Nanobody design against the 10 kDa chaperonin from Breoghania

Target sequence: MAEKKIRIMSPRGLIIPKQIAGTEKDLCVEPHKPVSVPESYGRSLIENRFAVAYGAAGKSAEPQAATGETTG

Starting nanobody, numbered sequentially along the chain: QVQLVESGGGLVQAGGSLRLSCAASRRTFHPYPMAWFRQAPGKEREFVAKINWYDGSTTYGDSVKGRFTISRDNAEYLVYLQMDSLKPEDTAVYYCAATPFPYSKYRAEDYAYWGQGTQVTVSS

Predicted starting complex, target first:
Amino acid sequence: MAEKKIRIMSPRGLIIPKQIAGTEKDLCVEPHKPVSVPESYGRSLIENRFAVAYGAAGKSAEPQAATGETTG
Amino acid sequence: QVQLVESGGGLVQAGGSLRLSCAASRRTFHPYPMAWFRQAPGKEREFVAKINWYDGSTTYGDSVKGRFTISRDNAEYLVYLQMDSLKPEDTAVYYCAATPFPYSKYRAEDYAYWGQGTQVTVSS
Repeated sequence: MAEKKIRIMSPRGLIIPKQIAGTEKDLCVEPHKPVSVPESYGRSLIENRFAVAYGAAGKSAEPQAATGETTG
Repeated sequence: QVQLVESGGGLVQAGGSLRLSCAASRRTFHPYPMAWFRQAPGKEREFVAKINWYDGSTTYGDSVKGRFTISRDNAEYLVYLQMDSLKPEDTAVYYCAATPFPYSKYRAEDYAYWGQGTQVTVSS
């Protein structure tokens, strides 16, 4: 099965390696902007509190703004 | 589990030079910004230098600007810190660190991954 993607967001932005993004160049995602990444990659960032899941259905316009309180 | 490994530390006389290396394991292959921090006994960790993997831009702490140069080998995930005109005040344990955040500059809290450190001692 091909790996599913999930949407994530970080209030501090994210660098997504091109190998992960499937793009020609590495992605620099602006703060608070959602991005779709492979599920395993995104879950690792969420577990480390570097990102939060971004709502996929209906409410993505009001993200929790990383209320998970990323430090630093 | 080993993420980052520093090497190249040692004893050097004031005015001398030393080059530190930081190697990343395969598990930390992600191309994030990497930085050097240092900590002298009884002091807080101090930002030394950062290199953005993405675009190669560099940032230096005021106390080392003009004397230290950070560089990288992207293919090998090696980051170097060339330290010139060393002073006794540069004596510290030097740490390599990495972060997935594009705007992190100087706070240790912004860095997710850390090496074990390498001792640099500058004799007067």

All structures and binding changes here are computed predictions, not measurements.

The first mutant is P31→Y in CDR1. The starting design, our initial reference, has no reliable pose from which to read contacts. The mutation is predicted to make the binder less potent. The mutant lacks a dependable pose too, so the cause is unclear.

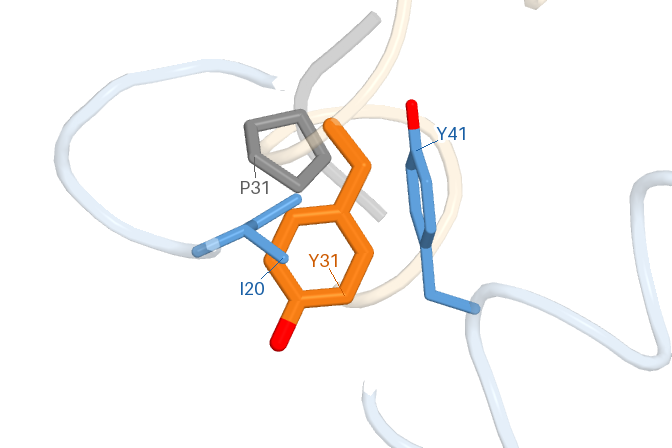
P31→Y near target I20 and Y41, with the old side chain gray, the new one orange and target residues blue. In every panel, a dashed line is a polar contact in that particular model; only those that persist from model to model count as bonds in the text.

D110→F replaces a CDR3 acid, also without assignable contacts, with an aromatic ring. Against the reference, it is predicted to leave a poorer binder. Again, no trustworthy pose explains why.

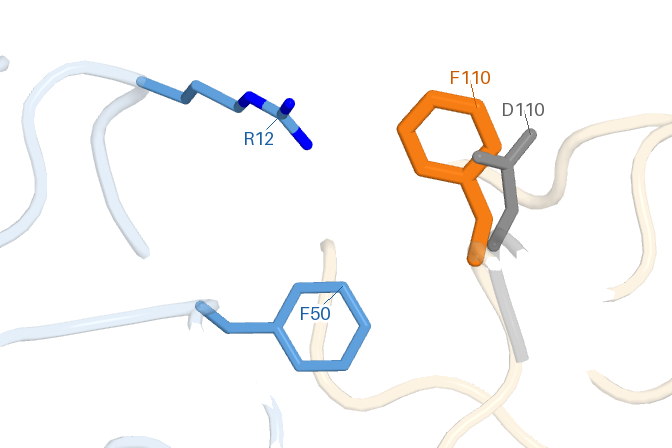
D110→F near target R12 and F50.

T28→V in CDR1 and F101→Y in CDR3 come together, with neither old residue reliably placed. Following these mutations, predicted binding is enhanced, and this mutant becomes the reference. A credible pose emerges, with V28 against target P17 and Q19, and Y101 against target R12 and F50. Valine plausibly suits the nonpolar proline ring, and tyrosine the arginine and phenylalanine, but their contributions cannot be separated.

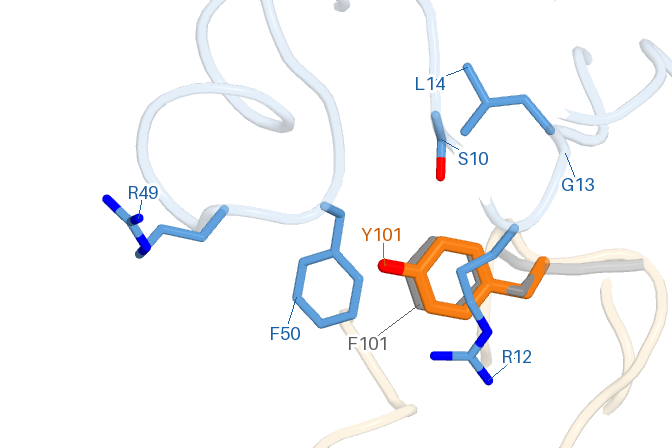
F101→Y among target R12, G13, L14 and F50.

P33→E changes a CDR1 proline resting on target I15. It renders the binder much less potent in the prediction, and the pose becomes uncertain. A charge may be unwelcome beside isoleucine, or the loop may need proline's rigidity.

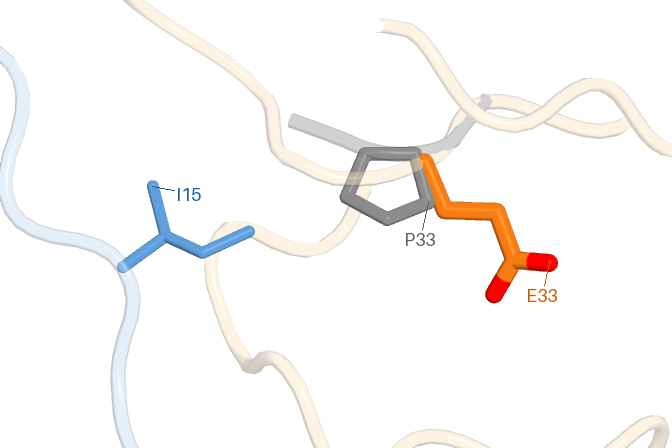
P33→E beside target I15.

V28→P and Y101→W alter the residues touching target P17 and Q19, and target R12 and F50, respectively. The pair is predicted to give a far poorer binder, with no dependable pose. Proline could distort CDR1, or tryptophan could be too bulky; either might suffice.

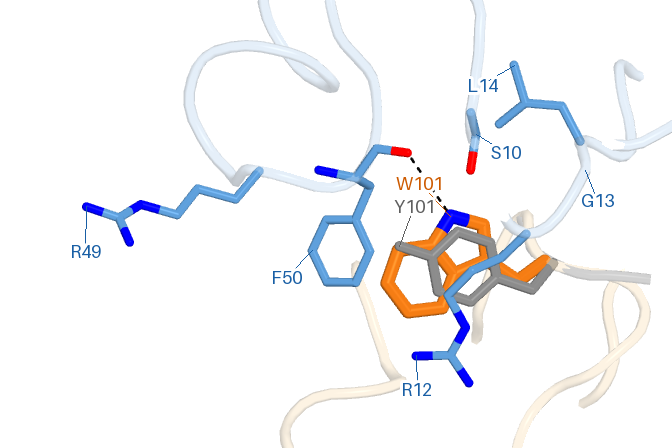
Y101→W among target R12, G13, L14 and F50.

Y54→L changes a CDR2 residue that only grazes target C28. Predicted binding is essentially unaltered, and the reference stays. Leucine makes no lasting target contact, suggesting that this position is peripheral.

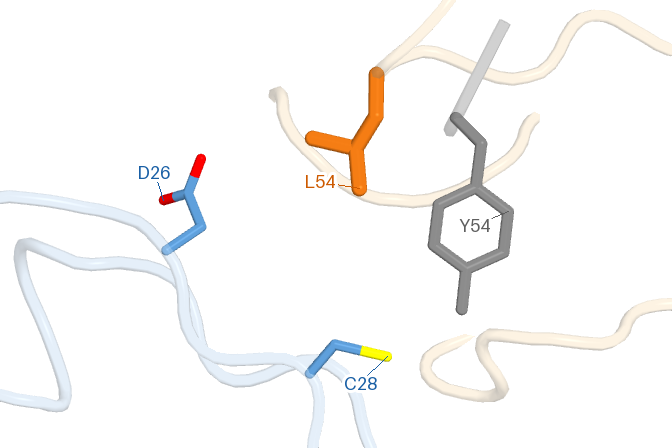
Y54→L near target D26 and C28.

E109→Y replaces a CDR3 glutamate that just brushes target F50. It makes the binder more potent in the model and is carried forward. Y109 lies against target R49 and forms a backbone hydrogen bond to it. The broad ring probably offers arginine's long side chain a useful packing surface.

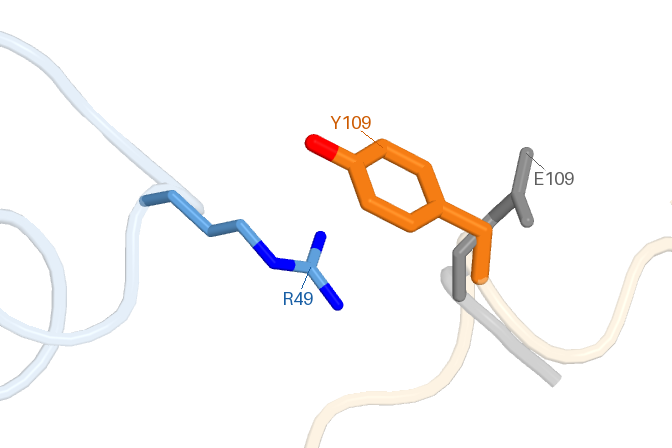
E109→Y beside target R49.

D110→K reverses the charge of a residue that, in the reference, forms a salt bridge with target R12. The predicted result is a much poorer binder, without a reliable pose. Lysine likely turns attraction into repulsion, and the earlier phenylalanine result also fits a preference for an acid here.

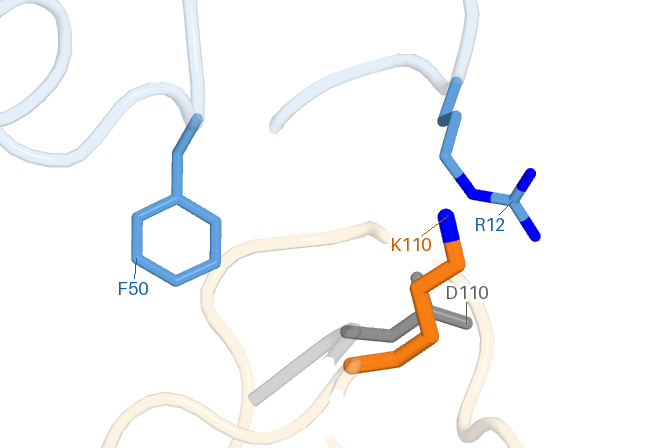
D110→K near target R12 and F50.

Y32→R replaces a CDR1 tyrosine that contacts target I15 and P17 and hydrogen bonds to target Y41. Following the mutation, computed binding is sharply reduced and the pose is no longer credible. Tyrosine combines nonpolar packing with a hydrogen bond, which a flexible, charged arginine probably cannot reproduce on this patch.

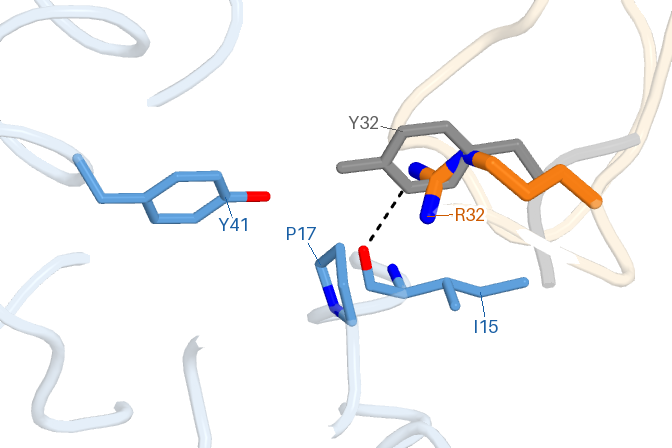
Y32→R among target I15, P17 and Y41.

Y101→A removes the ring lying against target R12 and F50. This is predicted to render the binder far less potent, with no settled pose. A methyl group presumably cannot span both residues, so the ring looks like an anchor.

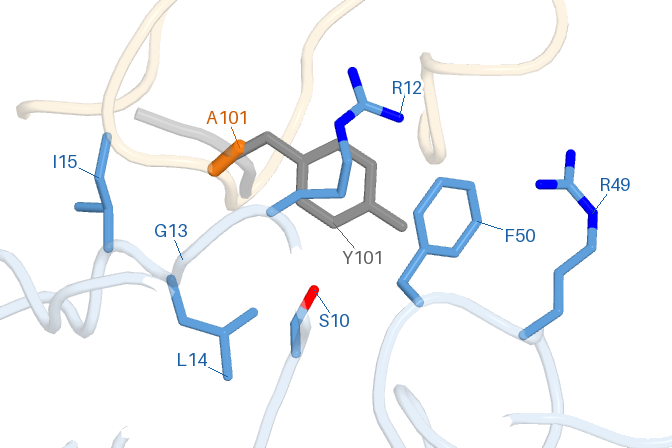
Y101→A among target R12, L14, I15 and F50.

P33→D puts a shorter acid in place of the proline on target I15. Against the reference, it leaves a much poorer predicted binder and an uncertain pose. Both acids behave alike, which implicates the charge or the missing proline more than side-chain length.

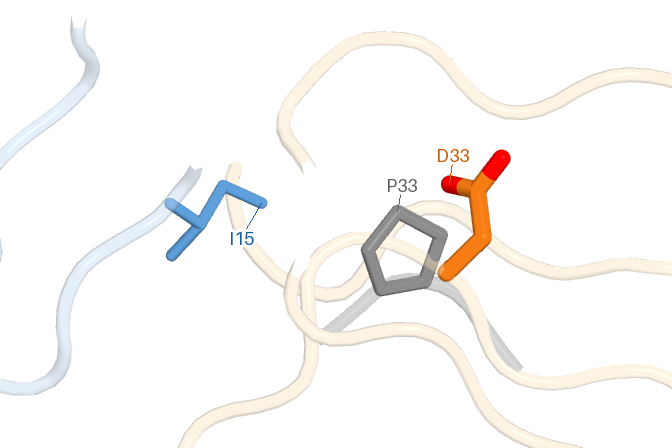
P33→D beside target I15.

P102→R and K105→E are paired in CDR3, where P102 contacts target G13, L14, I15 and C28, and K105 only skims target R12. Modelled binding is enhanced, and both mutations enter the reference. R102 keeps proline's packing, adds a salt bridge to target E30 and hydrogen bonds to the backbone of target C28. Its own backbone pairs with that of target R12 and G13. E105 lies against target R12 and forms a salt bridge with it.

Nearby, binder Y103 gains a backbone hydrogen bond with target R12 and packing on target P31. Binder R107 no longer sits close to the like charge of target R12, and binder P33 loses its contact with target I15. Better charge matching and the backbone NH that proline lacks probably help, though neither mutation is tested alone.

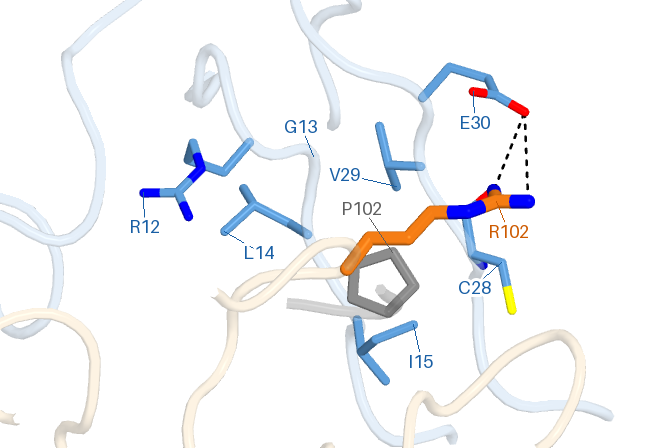
P102→R among target R12, G13, L14, I15, C28 and E30.

Y111→S shrinks a CDR3 residue in only marginal contact with target F50. Predicted binding is greatly reduced, and no dependable pose remains. So slight a contact does not explain this; the ring may instead support the loop's shape.

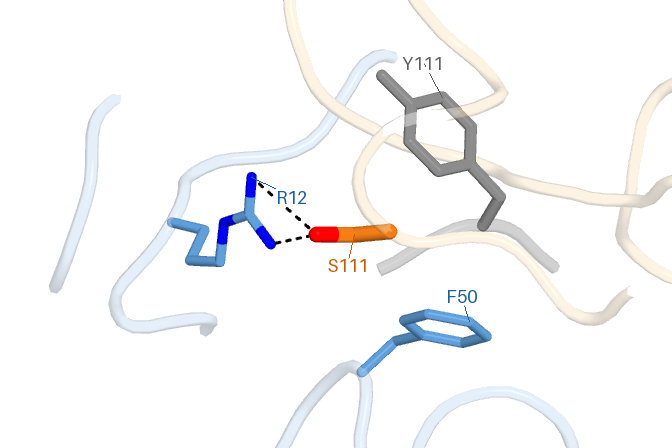
Y111→S near target R12 and F50.

Y103→F removes the hydroxyl from the residue that touches target P31 and pairs with the backbone of target R12. The binder is predicted to be about as potent as before, so tyrosine stays. Phenylalanine preserves both contacts, suggesting that the hydroxyl is dispensable, while binder R107 moves back toward target R12.

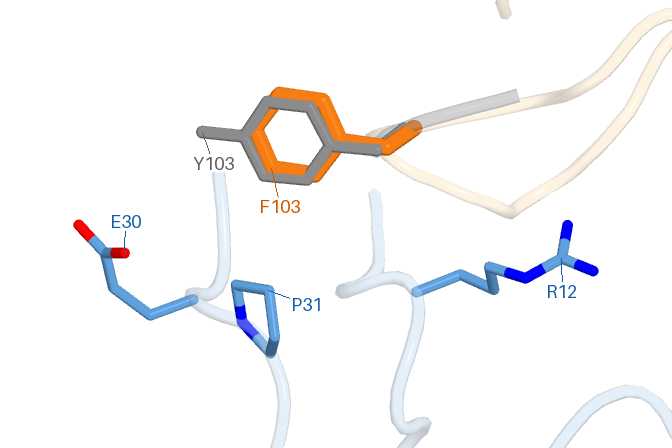
Y103→F among target R12, E30 and P31.

Y109→I and A112→V change the CDR3 residues resting on target R49 and F50, respectively. Together they are predicted to leave a far poorer binder. V112 still contacts target F50, but I109 merely grazes it and loses both the packing and the hydrogen bond with target R49. That loss is a likely cause, although crowding by valine is not excluded.

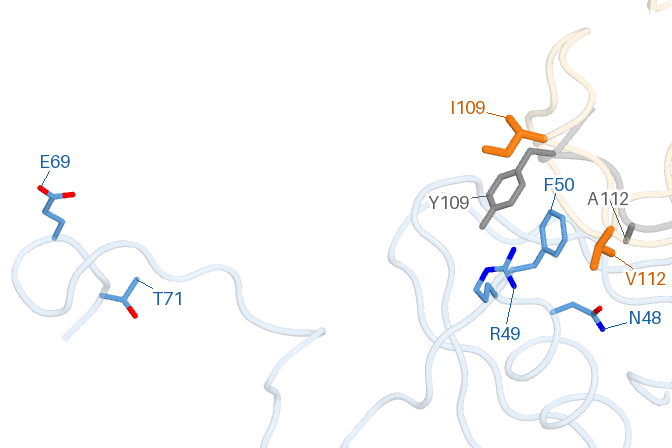
Y109→I and A112→V near target R49 and F50.

T99→I is combined with Y111→S, both at CDR3 positions that scarcely reach target F50. Following these mutations, computed binding falls steeply and the pose is unreliable. Y111→S does this alone, so we learn only that isoleucine does not rescue it.

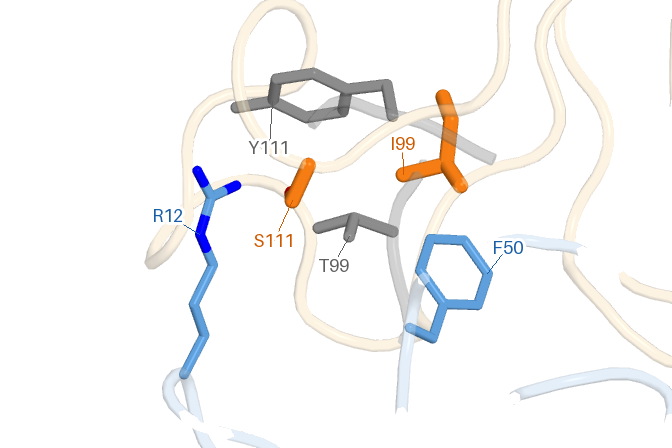
T99→I and Y111→S near target R12 and F50.

Y106→N changes a CDR3 residue with no persistent target contact. It renders the binder more potent in the prediction and joins the reference. Asparagine makes no persistent contact either, and binder R107 again approaches the like charge of target R12. The contacts do not explain the gain, which may come from loop conformation.

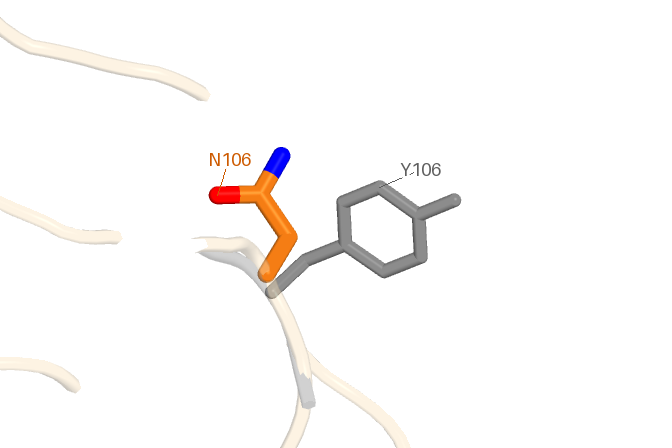
Y106→N, with no target residue close enough to be drawn.

P31→Y is paired with R102→K. Binder P31 rests on target I15, P17 and D26, while R102 contacts target R12 through I15, C28 and E30. The mutant is predicted to be a much poorer binder and is not kept. Y31 makes no steady target contact. K102 retains the backbone pairing and the salt bridge but loses both interactions with target C28, while binder Y103 gains a hydrogen bond to target E30. The lost proline packing and lysine's smaller head group could both matter; P31→Y is also unfavorable alone in the starting design.

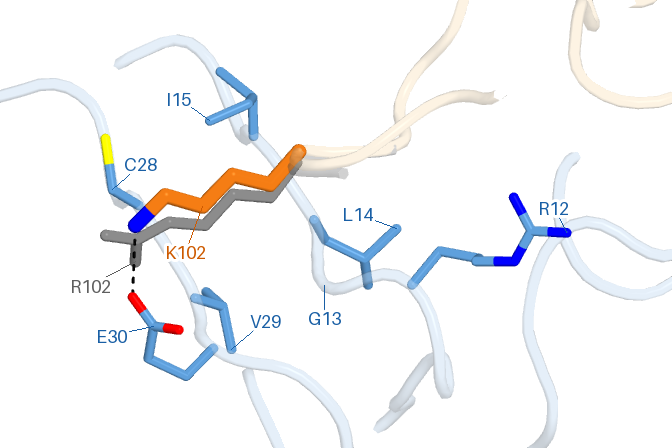
R102→K among target R12, G13, L14, I15, C28 and E30.

The best design carries T28→V, F101→Y, P102→R, K105→E, Y106→N and E109→Y. It has a confidently modelled interface and is predicted to bind far better than the start.

Final sequence: QVQLVESGGGLVQAGGSLRLSCAASRRVFHPYPMAWFRQAPGKEREFVAKINWYDGSTTYGDSVKGRFTISRDNAEYLVYLQMDSLKPEDTAVYYCAATPYRYSENRAYDYAYWGQGTQVTVSS

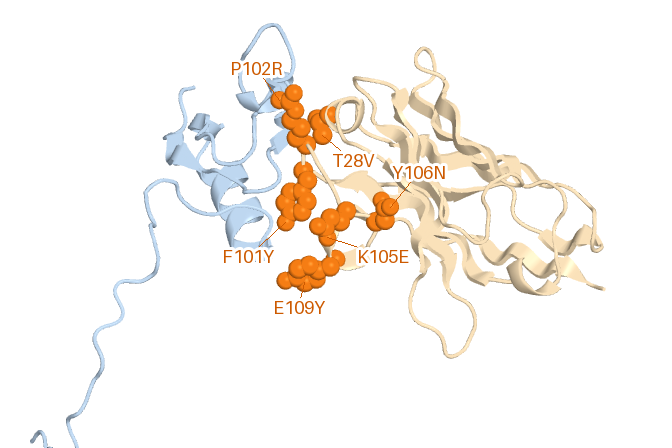
The final complex, with the target pale blue, the binder pale orange and the side chains changed from the start as orange spheres.

The predictions favor a CDR3 that pairs its backbone with the target's R12 to I15 stretch, through binder P100, R102 and Y103. They favor matched charges around it: acids at binder 105 and 110 for target R12, and arginine at 102 reaching target E30 and C28. Rings suit the neighboring surfaces, with tyrosine at 101 against target R12 and F50, tyrosine at 109 against target R49, and tyrosine or phenylalanine at 103 against target P31. Binder P100 and A112 complete the packing on target F50. In CDR1, the favored residues are V28, P31 and Y32, which cover the largely nonpolar patch at target I15 and P17, with Y32 also hydrogen bonding to target Y41.

The predictions argue against acids at binder 33, arginine at 32, tyrosine at 31, lysine or phenylalanine at 110, and small side chains at 101 or 111. Binder Y111 and N106 are worth keeping despite making little or no target contact, whereas position 54 tolerates leucine.